# Interface substitutions in a minibinder against a bacterial PIN domain protein

Target, a bacterial PIN domain-containing protein: MKFLLDTHAFIWLNSSPEKLSARVRGHCEQGTDRFYLSLVSPWEMQIKRQLGKLSYDPINDQLVRANLDRNNINLLPISLVHVEQLAQLPMHHRDPFDRMLVAQAQIEGMTLITADTALAPYDVAILW

Starting 63-residue minibinder: QRKSIEQVIAETKDEEERAFFAFFYREITKTSEEEQAAMIALVRGFGTPEAQEAFDALEEVLQ

Here is the predicted structure of the unmutated complex.
Amino acid sequence: MKFLLDTHAFIWLNSSPEKLSARVRGHCEQGTDRFYLSLVSPWEMQIKRQLGKLSYDPINDQLVRANLDRNNINLLPISLVHVEQLAQLPMHHRDPFDRMLVAQAQIEGMTLITADTALAPYDVAILW
Amino acid sequence: QRKSIEQVIAETKDEEERAFFAFFYREITKTSEEEQAAMIALVRGFGTPEAQEAFDALEEVLQ
């Protein structure tokens, strides 16, 4: 299966894996699934770091890359079809980062890993 | 009358929107056309008057 991590899930995988659900941890341990991190998540993290809202400061280019490699997570770039899909989403909530993740998961046939119940109204497969 | 992206950033009162616009202004010329389109779409996704001004200013930077 192909999974797309949201920003919090990626952070927890690297710093606080006990905060992941048992179902998410089970898939991480099997080694047969493909995990992806969207480019929007590093962007969101860099912005939050600049605002002083990221509670711990290991997030930089080298650390993100090392965490991707260590956990066999693929970086998912953004394509024009993702941008076009974002424009078609109903406005269930206003977080543009989360809405891009939903659009990418829909286009790529990925299951979105998120604990955020605000995403439930979207037509996207969610694991938590 | 068009504002520069620097003017939009200086006039944006919401802290997160301002930081978002500043980040994308700094990064937008360093990225692929697909990433640029995504950055612009994310700016518009805020849905505020400042976001519309930032969208207009960022498009001009790319020309």

The site is mostly helical and largely nonpolar. Target Trp43, Ile47, Leu51, Pro96 and Phe97 offer packing surface, accompanied by polar Gln50, Lys53 and Arg99. The binder meets them with its second and third helices.

All structures and effects on binding are computed by a prediction model, not measured. Each mutant is made from and compared with the template, the best design so far, which is initially the starting sequence.

## Gly45Gln

Binder Gly45, in helix 3, grazes target Arg94 and Pro96. The Gly45Gln variant shows much poorer predicted binding. No reliable complex emerges, possibly because glutamine is too long to fit beside this target loop.

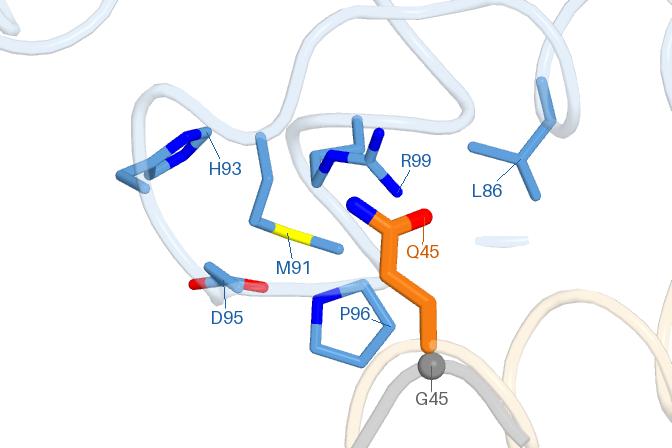
Gly45Gln, overlaid on the template's pose, near target Asp95, Pro96 and Arg99, with the old side chain gray, the new one orange and target residues blue. These views use one predicted model apiece and draw its polar contacts as dashes; the text follows the consensus of the predictions, so the two can differ.

## Ala19Met + Leu42Tyr

Binder Ala19 (helix 2) rests on target Leu51, and binder Leu42 (helix 3) on target Trp43, Pro96 and Phe97. The pair's predicted effect is to weaken binding greatly. The binder's placement becomes uncertain. Either larger side chain could crowd the interface.

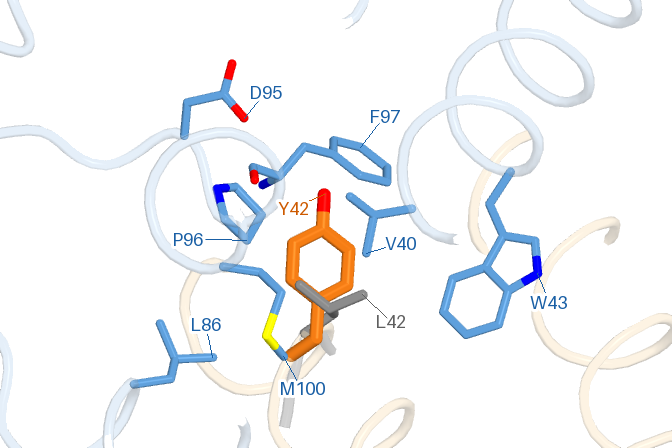
Leu42Tyr, overlaid on the template's pose, among target Trp43, Pro96 and Phe97.

## Glu35Leu + Ala37Leu

In binder helix 3, Glu35 lies against target Leu39 and Trp43, while Ala37 brushes target Leu80 and Val83. Per the model, these substitutions probably impair recognition severely. Without a dependable pose, neither leucine can be singled out from this mutant.

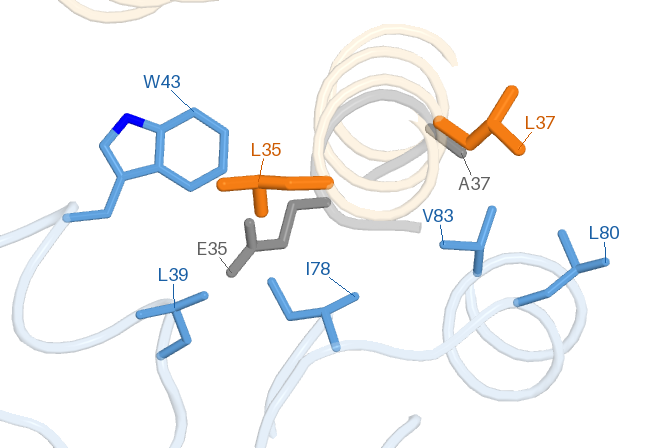
Glu35Leu + Ala37Leu with target Leu39, Trp43, Leu80 and Val83.

## Glu15Val + Glu35Met

Binder Glu15, in helix 2, contacts target Leu51, and binder Glu35 contacts target Leu39 and Trp43. The pair is expected to leave the binder holding the target less tightly. Its contacts cannot be assigned reliably. Both substitutions remove a carboxylate, which may be unfavorable at positions partly exposed to water.

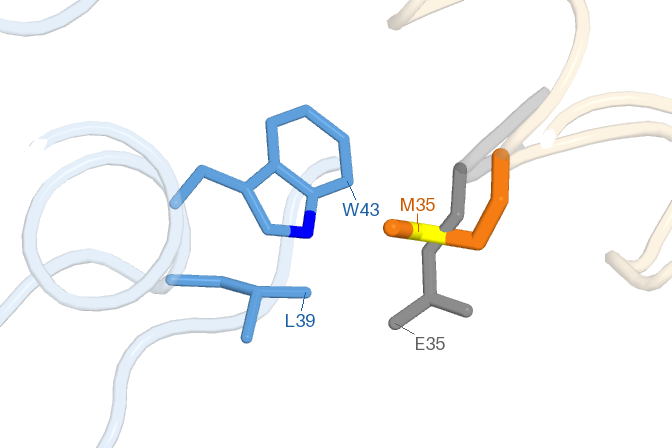
Glu35Met beside target Leu39 and Trp43.

## Ala19Val

The methyl group of binder Ala19 meets target Leu51. The Ala19Val variant shows essentially unchanged predicted binding. Valine keeps that contact and adds target Gln50, while binder Phe20 reaches target Pro96. A little extra bulk appears tolerated but brings no clear benefit, so the starting sequence remains the template.

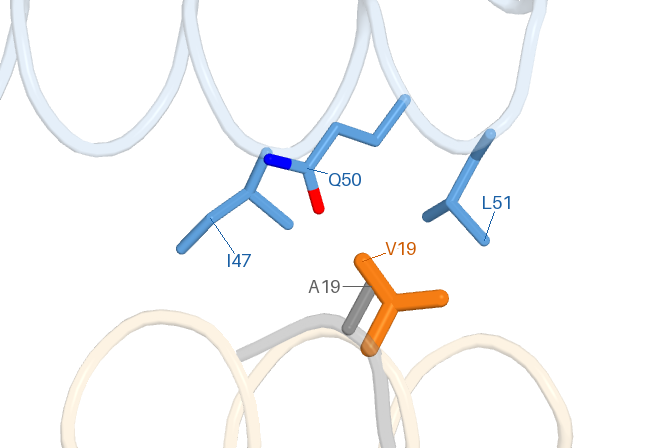
Ala19Val near target Ile47, Gln50 and Leu51.

## Met39Trp

Binder Met39, in helix 3, leans on target Trp43. The modelled effect of Met39Trp is to weaken binding. No well-defined complex results, perhaps because a rigid indole cannot adapt to the target's ring as flexible methionine can.

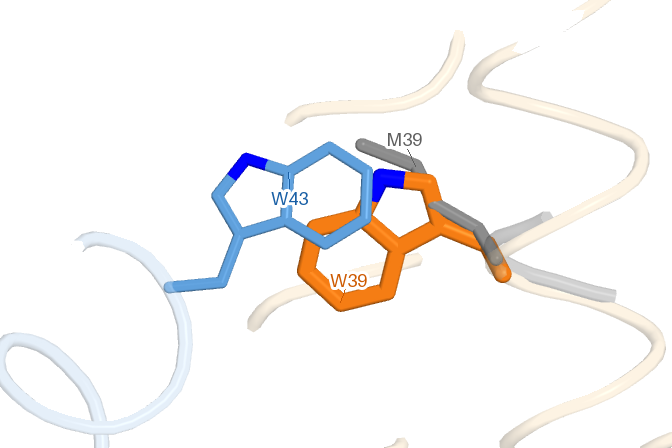
Met39Trp beside target Trp43.

## Thr31Val + Gly45Ser

Binder Thr31 occupies a loop without consistent target contact, and binder Gly45 skims target Arg94 and Pro96. Per the model, the pair probably enhances recognition, and it becomes the template.

Binder Ser45 sits against target Pro96 and hydrogen-bonds to target Arg99, whereas binder Val31 stays unengaged. Elsewhere, binder Phe20 gains target Pro96 and binder Glu34 loses target Ser79. A short hydroxyl-bearing side chain may fit where glutamine does not, although neither substitution is tested alone.

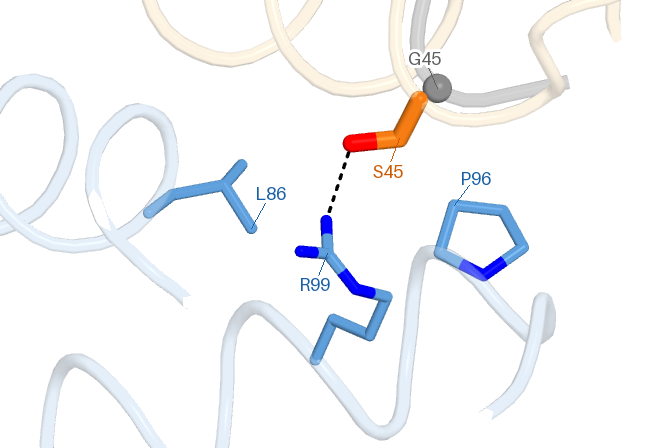
Gly45Ser with target Leu86, Pro96 and Arg99.

## Phe23Met

Binder Phe23, in helix 2, lies across target Trp43, Gln46 and Ile47. Phe23Met is expected to leave the binder attached much less tightly. Methionine reaches the same residues, but binder Phe20 loses target Pro96. A flat, rigid ring probably covers this helical surface better than a flexible chain.

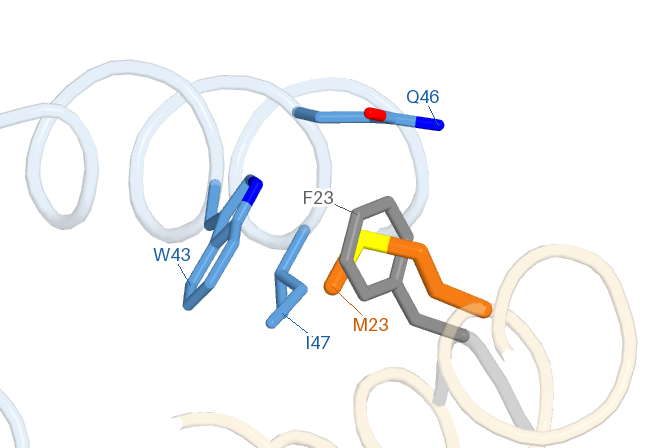
Phe23Met against target Trp43, Gln46 and Ile47.

## Ala41Met

Binder Ala41, in helix 3, only just reaches target Val83 and Leu86. The Ala41Met variant shows far poorer computed binding. The model cannot place it confidently, suggesting that the light contact leaves too little room for methionine.

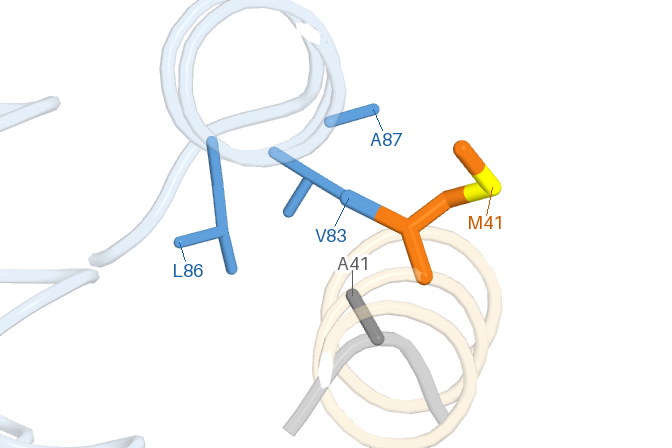
Ala41Met near target Val83, Leu86 and Ala87.

## Phe23Tyr

This substitution adds a hydroxyl to binder Phe23, whose ring contacts target Trp43, Gln46 and Ile47. Its predicted effect is to strengthen binding, and it is carried forward. Tyrosine keeps the same partners, so the contacts do not explain the gain. Its hydroxyl may suit the nearby target glutamines while the ring preserves packing.

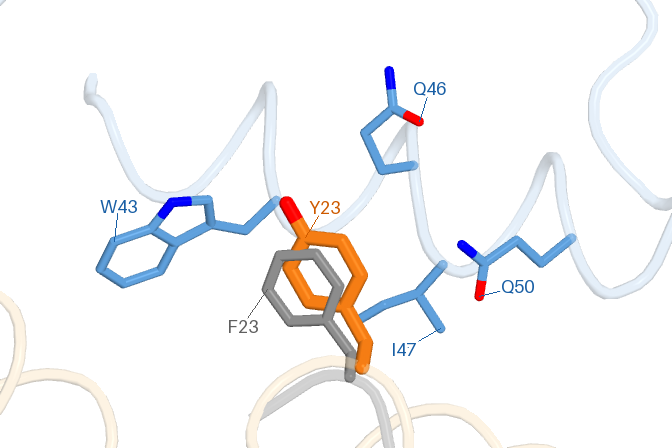
Phe23Tyr with target Trp43, Gln46, Ile47 and Gln50.

## Glu35Leu

Binder Glu35, which rests against target Leu39 and Trp43, now changes alone. Per the model, Glu35Leu probably impairs recognition severely. The bound arrangement is again uncertain, as in both paired mutants at this position. Glutamate may supply packing through its methylenes while keeping a charged tip in water, which neither leucine nor methionine can do.

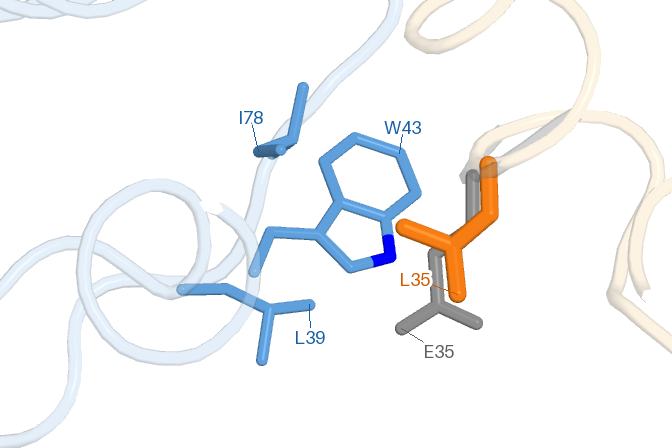
Glu35Leu near target Leu39, Trp43 and Ile78.

## Ala38Val

Binder Ala38, in helix 3, nestles against target Trp43 and Ile78. Ala38Val is expected to loosen binding considerably. No trustworthy pose remains. The fit is probably too close for a branched side chain, and valine also favors helices less than alanine does.

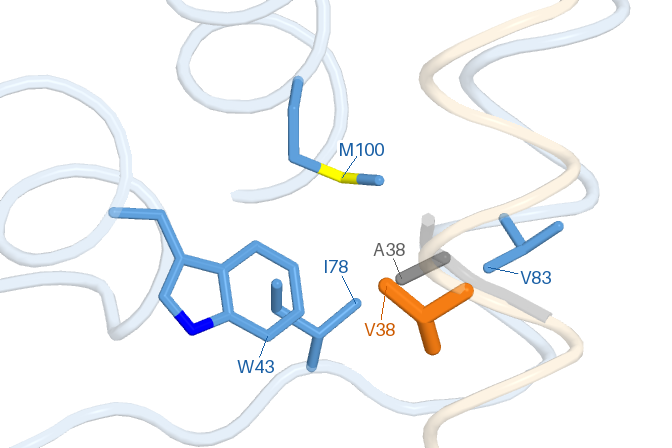
Ala38Val among target Trp43, Ile78, Val83 and Met100.

## Arg26Phe

Binder Arg26, in helix 2, hydrogen-bonds to target Gln50. The Arg26Phe variant shows much poorer predicted binding. Phenylalanine makes no persistent target contact. Its ring cannot donate a hydrogen bond, so the missing polar link is a likely cause.

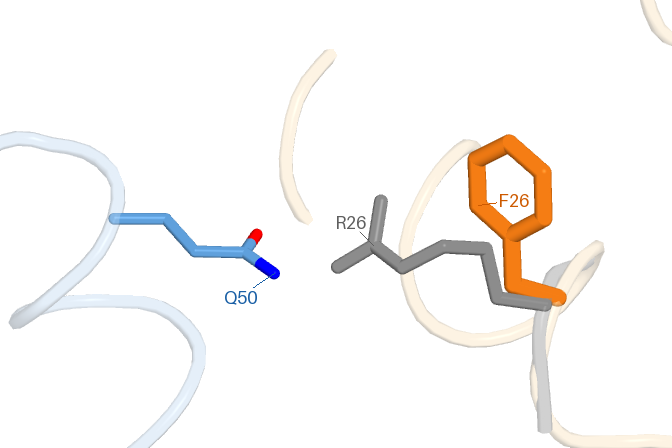
Arg26Phe near target Gln50.

## Glu16Asp + Tyr23Ala

Binder Glu16, in helix 2, touches target Leu51 and forms a salt bridge with target Lys53. Binder Tyr23 covers target Trp43, Gln46 and Ile47. The computed effect of shortening both is to weaken binding sharply. The complex is no longer well defined. Losing the ring is a plausible cause given Phe23Met, but aspartate's shorter reach may contribute.

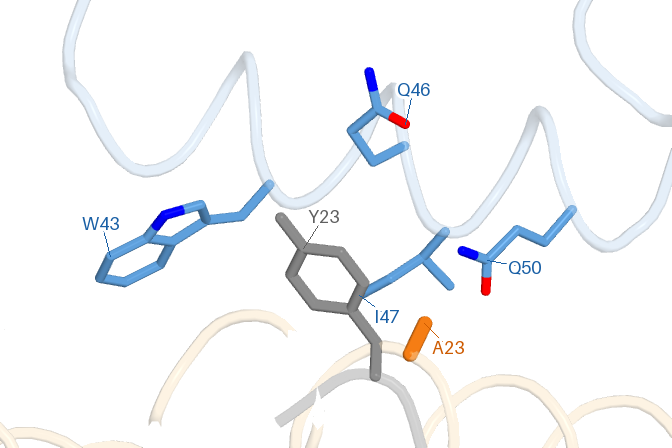
Tyr23Ala, overlaid on the template's pose, with target Trp43, Gln46 and Ile47.

## Ser32Asp

Binder Ser32 lies in a loop and has no regular partner on the target. Per the model, Ser32Asp probably impairs recognition greatly. Aspartate also has no partner, but binder Glu34 gains a hydrogen bond to the backbone of target Leu80, and binder Arg26 loses its bond to target Gln50. The loop may influence how the flanking helices sit.

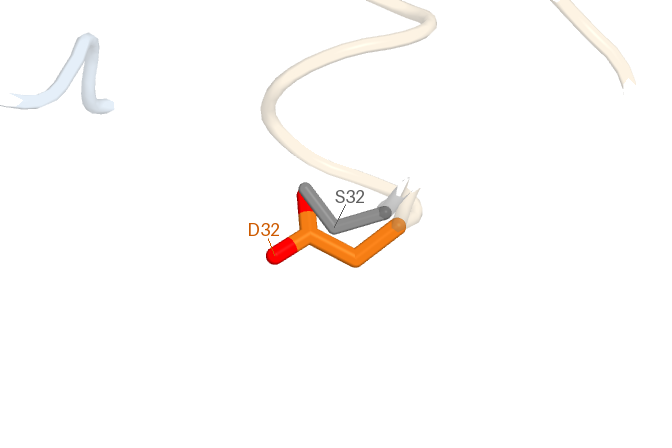
Ser32Asp, with no target residue close enough to draw.

## Glu16Lys + Gly47Glu

Binder Glu16 contacts target Leu51 and pairs with target Lys53, while binder Gly47, in a loop, grazes target Arg94. These substitutions are expected to leave the binder bound far less tightly. No convincing pose is found. Repulsion between the new lysine and target lysines, or loss of glycine's flexibility, could be responsible.

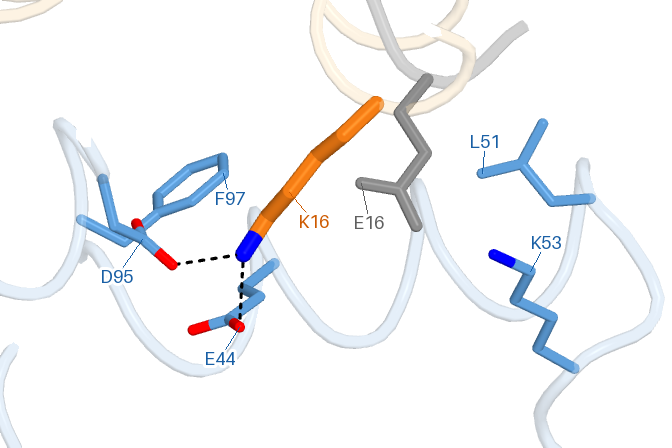
Glu16Lys near target Leu51, Lys53 and Asp95.

## Phe20Thr

Binder Phe20, in helix 2, presses against target Ile47 and Phe97. The Phe20Thr variant shows much better predicted binding and becomes the template. Threonine retains both contacts, and binder Phe24 now reaches target Phe97, although binder Phe46 loses a backbone hydrogen bond to target Arg94. The smaller side chain may let helix 2 settle more snugly, bringing the neighboring ring into play.

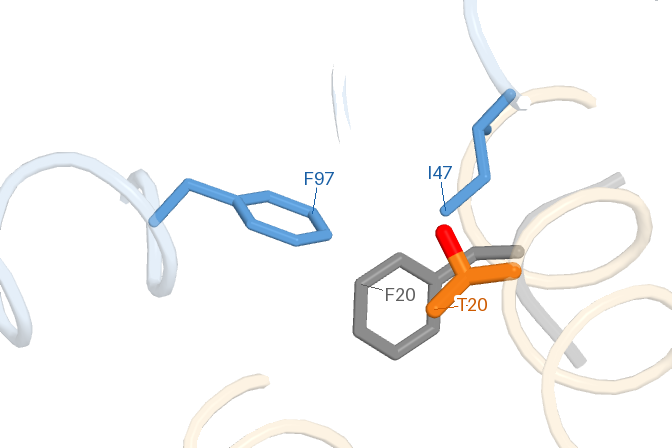
Phe20Thr beside target Ile47 and Phe97.

## Ala19Asp + Met39Ile

Binder Ala19 contacts target Leu51, and binder Met39 contacts target Trp43. The pair's predicted effect is to weaken binding greatly. The binder has no reliable placement. A charge against leucine, a branched residue against tryptophan, or both could account for this.

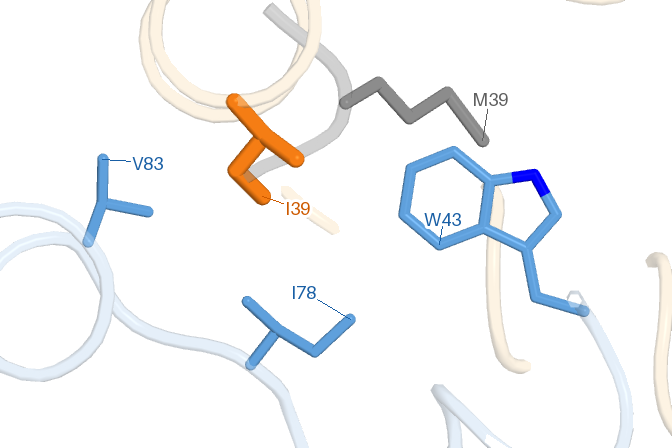
Met39Ile near target Trp43, Ile78 and Val83.

## The resulting design and the target's preferences

The best design carries Phe20Thr + Phe23Tyr + Thr31Val + Gly45Ser. It has a confidently modelled interface and is predicted to bind far better than the starting sequence.

Final sequence: QRKSIEQVIAETKDEEERATFAYFYREITKVSEEEQAAMIALVRSFGTPEAQEAFDALEEVLQ

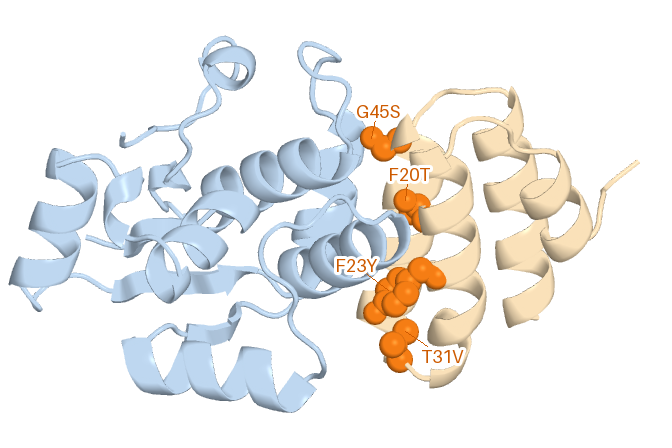
The final complex, with the target pale blue, the binder pale orange and side chains that differ from the start as orange spheres.

The predictions favor a binder that surrounds target Trp43 with closely fitted side chains. On the binder, this means an aromatic ring at 23, preferably tyrosine, together with Phe24, Glu35, a small Ala38, a flexible Met39 and Leu42. Against target Ile47 and Phe97, compact threonine is preferred to phenylalanine at binder position 20. Alanine and valine at binder position 19 suit target Leu51 about equally.

Around this core, the favored design has hydrogen bonds from binder Arg26 to target Gln50 and from binder Ser45 to target Arg99. Binder Glu15 and Glu16 form salt bridges in the final complex with target Lys53 and Lys48, respectively, although Glu16 also lies near the like-charged target Asp95. Preferences at binder positions 15, 16 and 42 are less certain because they rest on paired substitutions.

The predictions disfavor added bulk at binder positions 38, 39 and 41, glutamine at 45, nonpolar replacements at 26 and 35, loss of the ring at 23, and aspartate at loop position 32. Although the site is largely nonpolar, they favor close fit and well-placed polar groups over extra hydrophobic surface.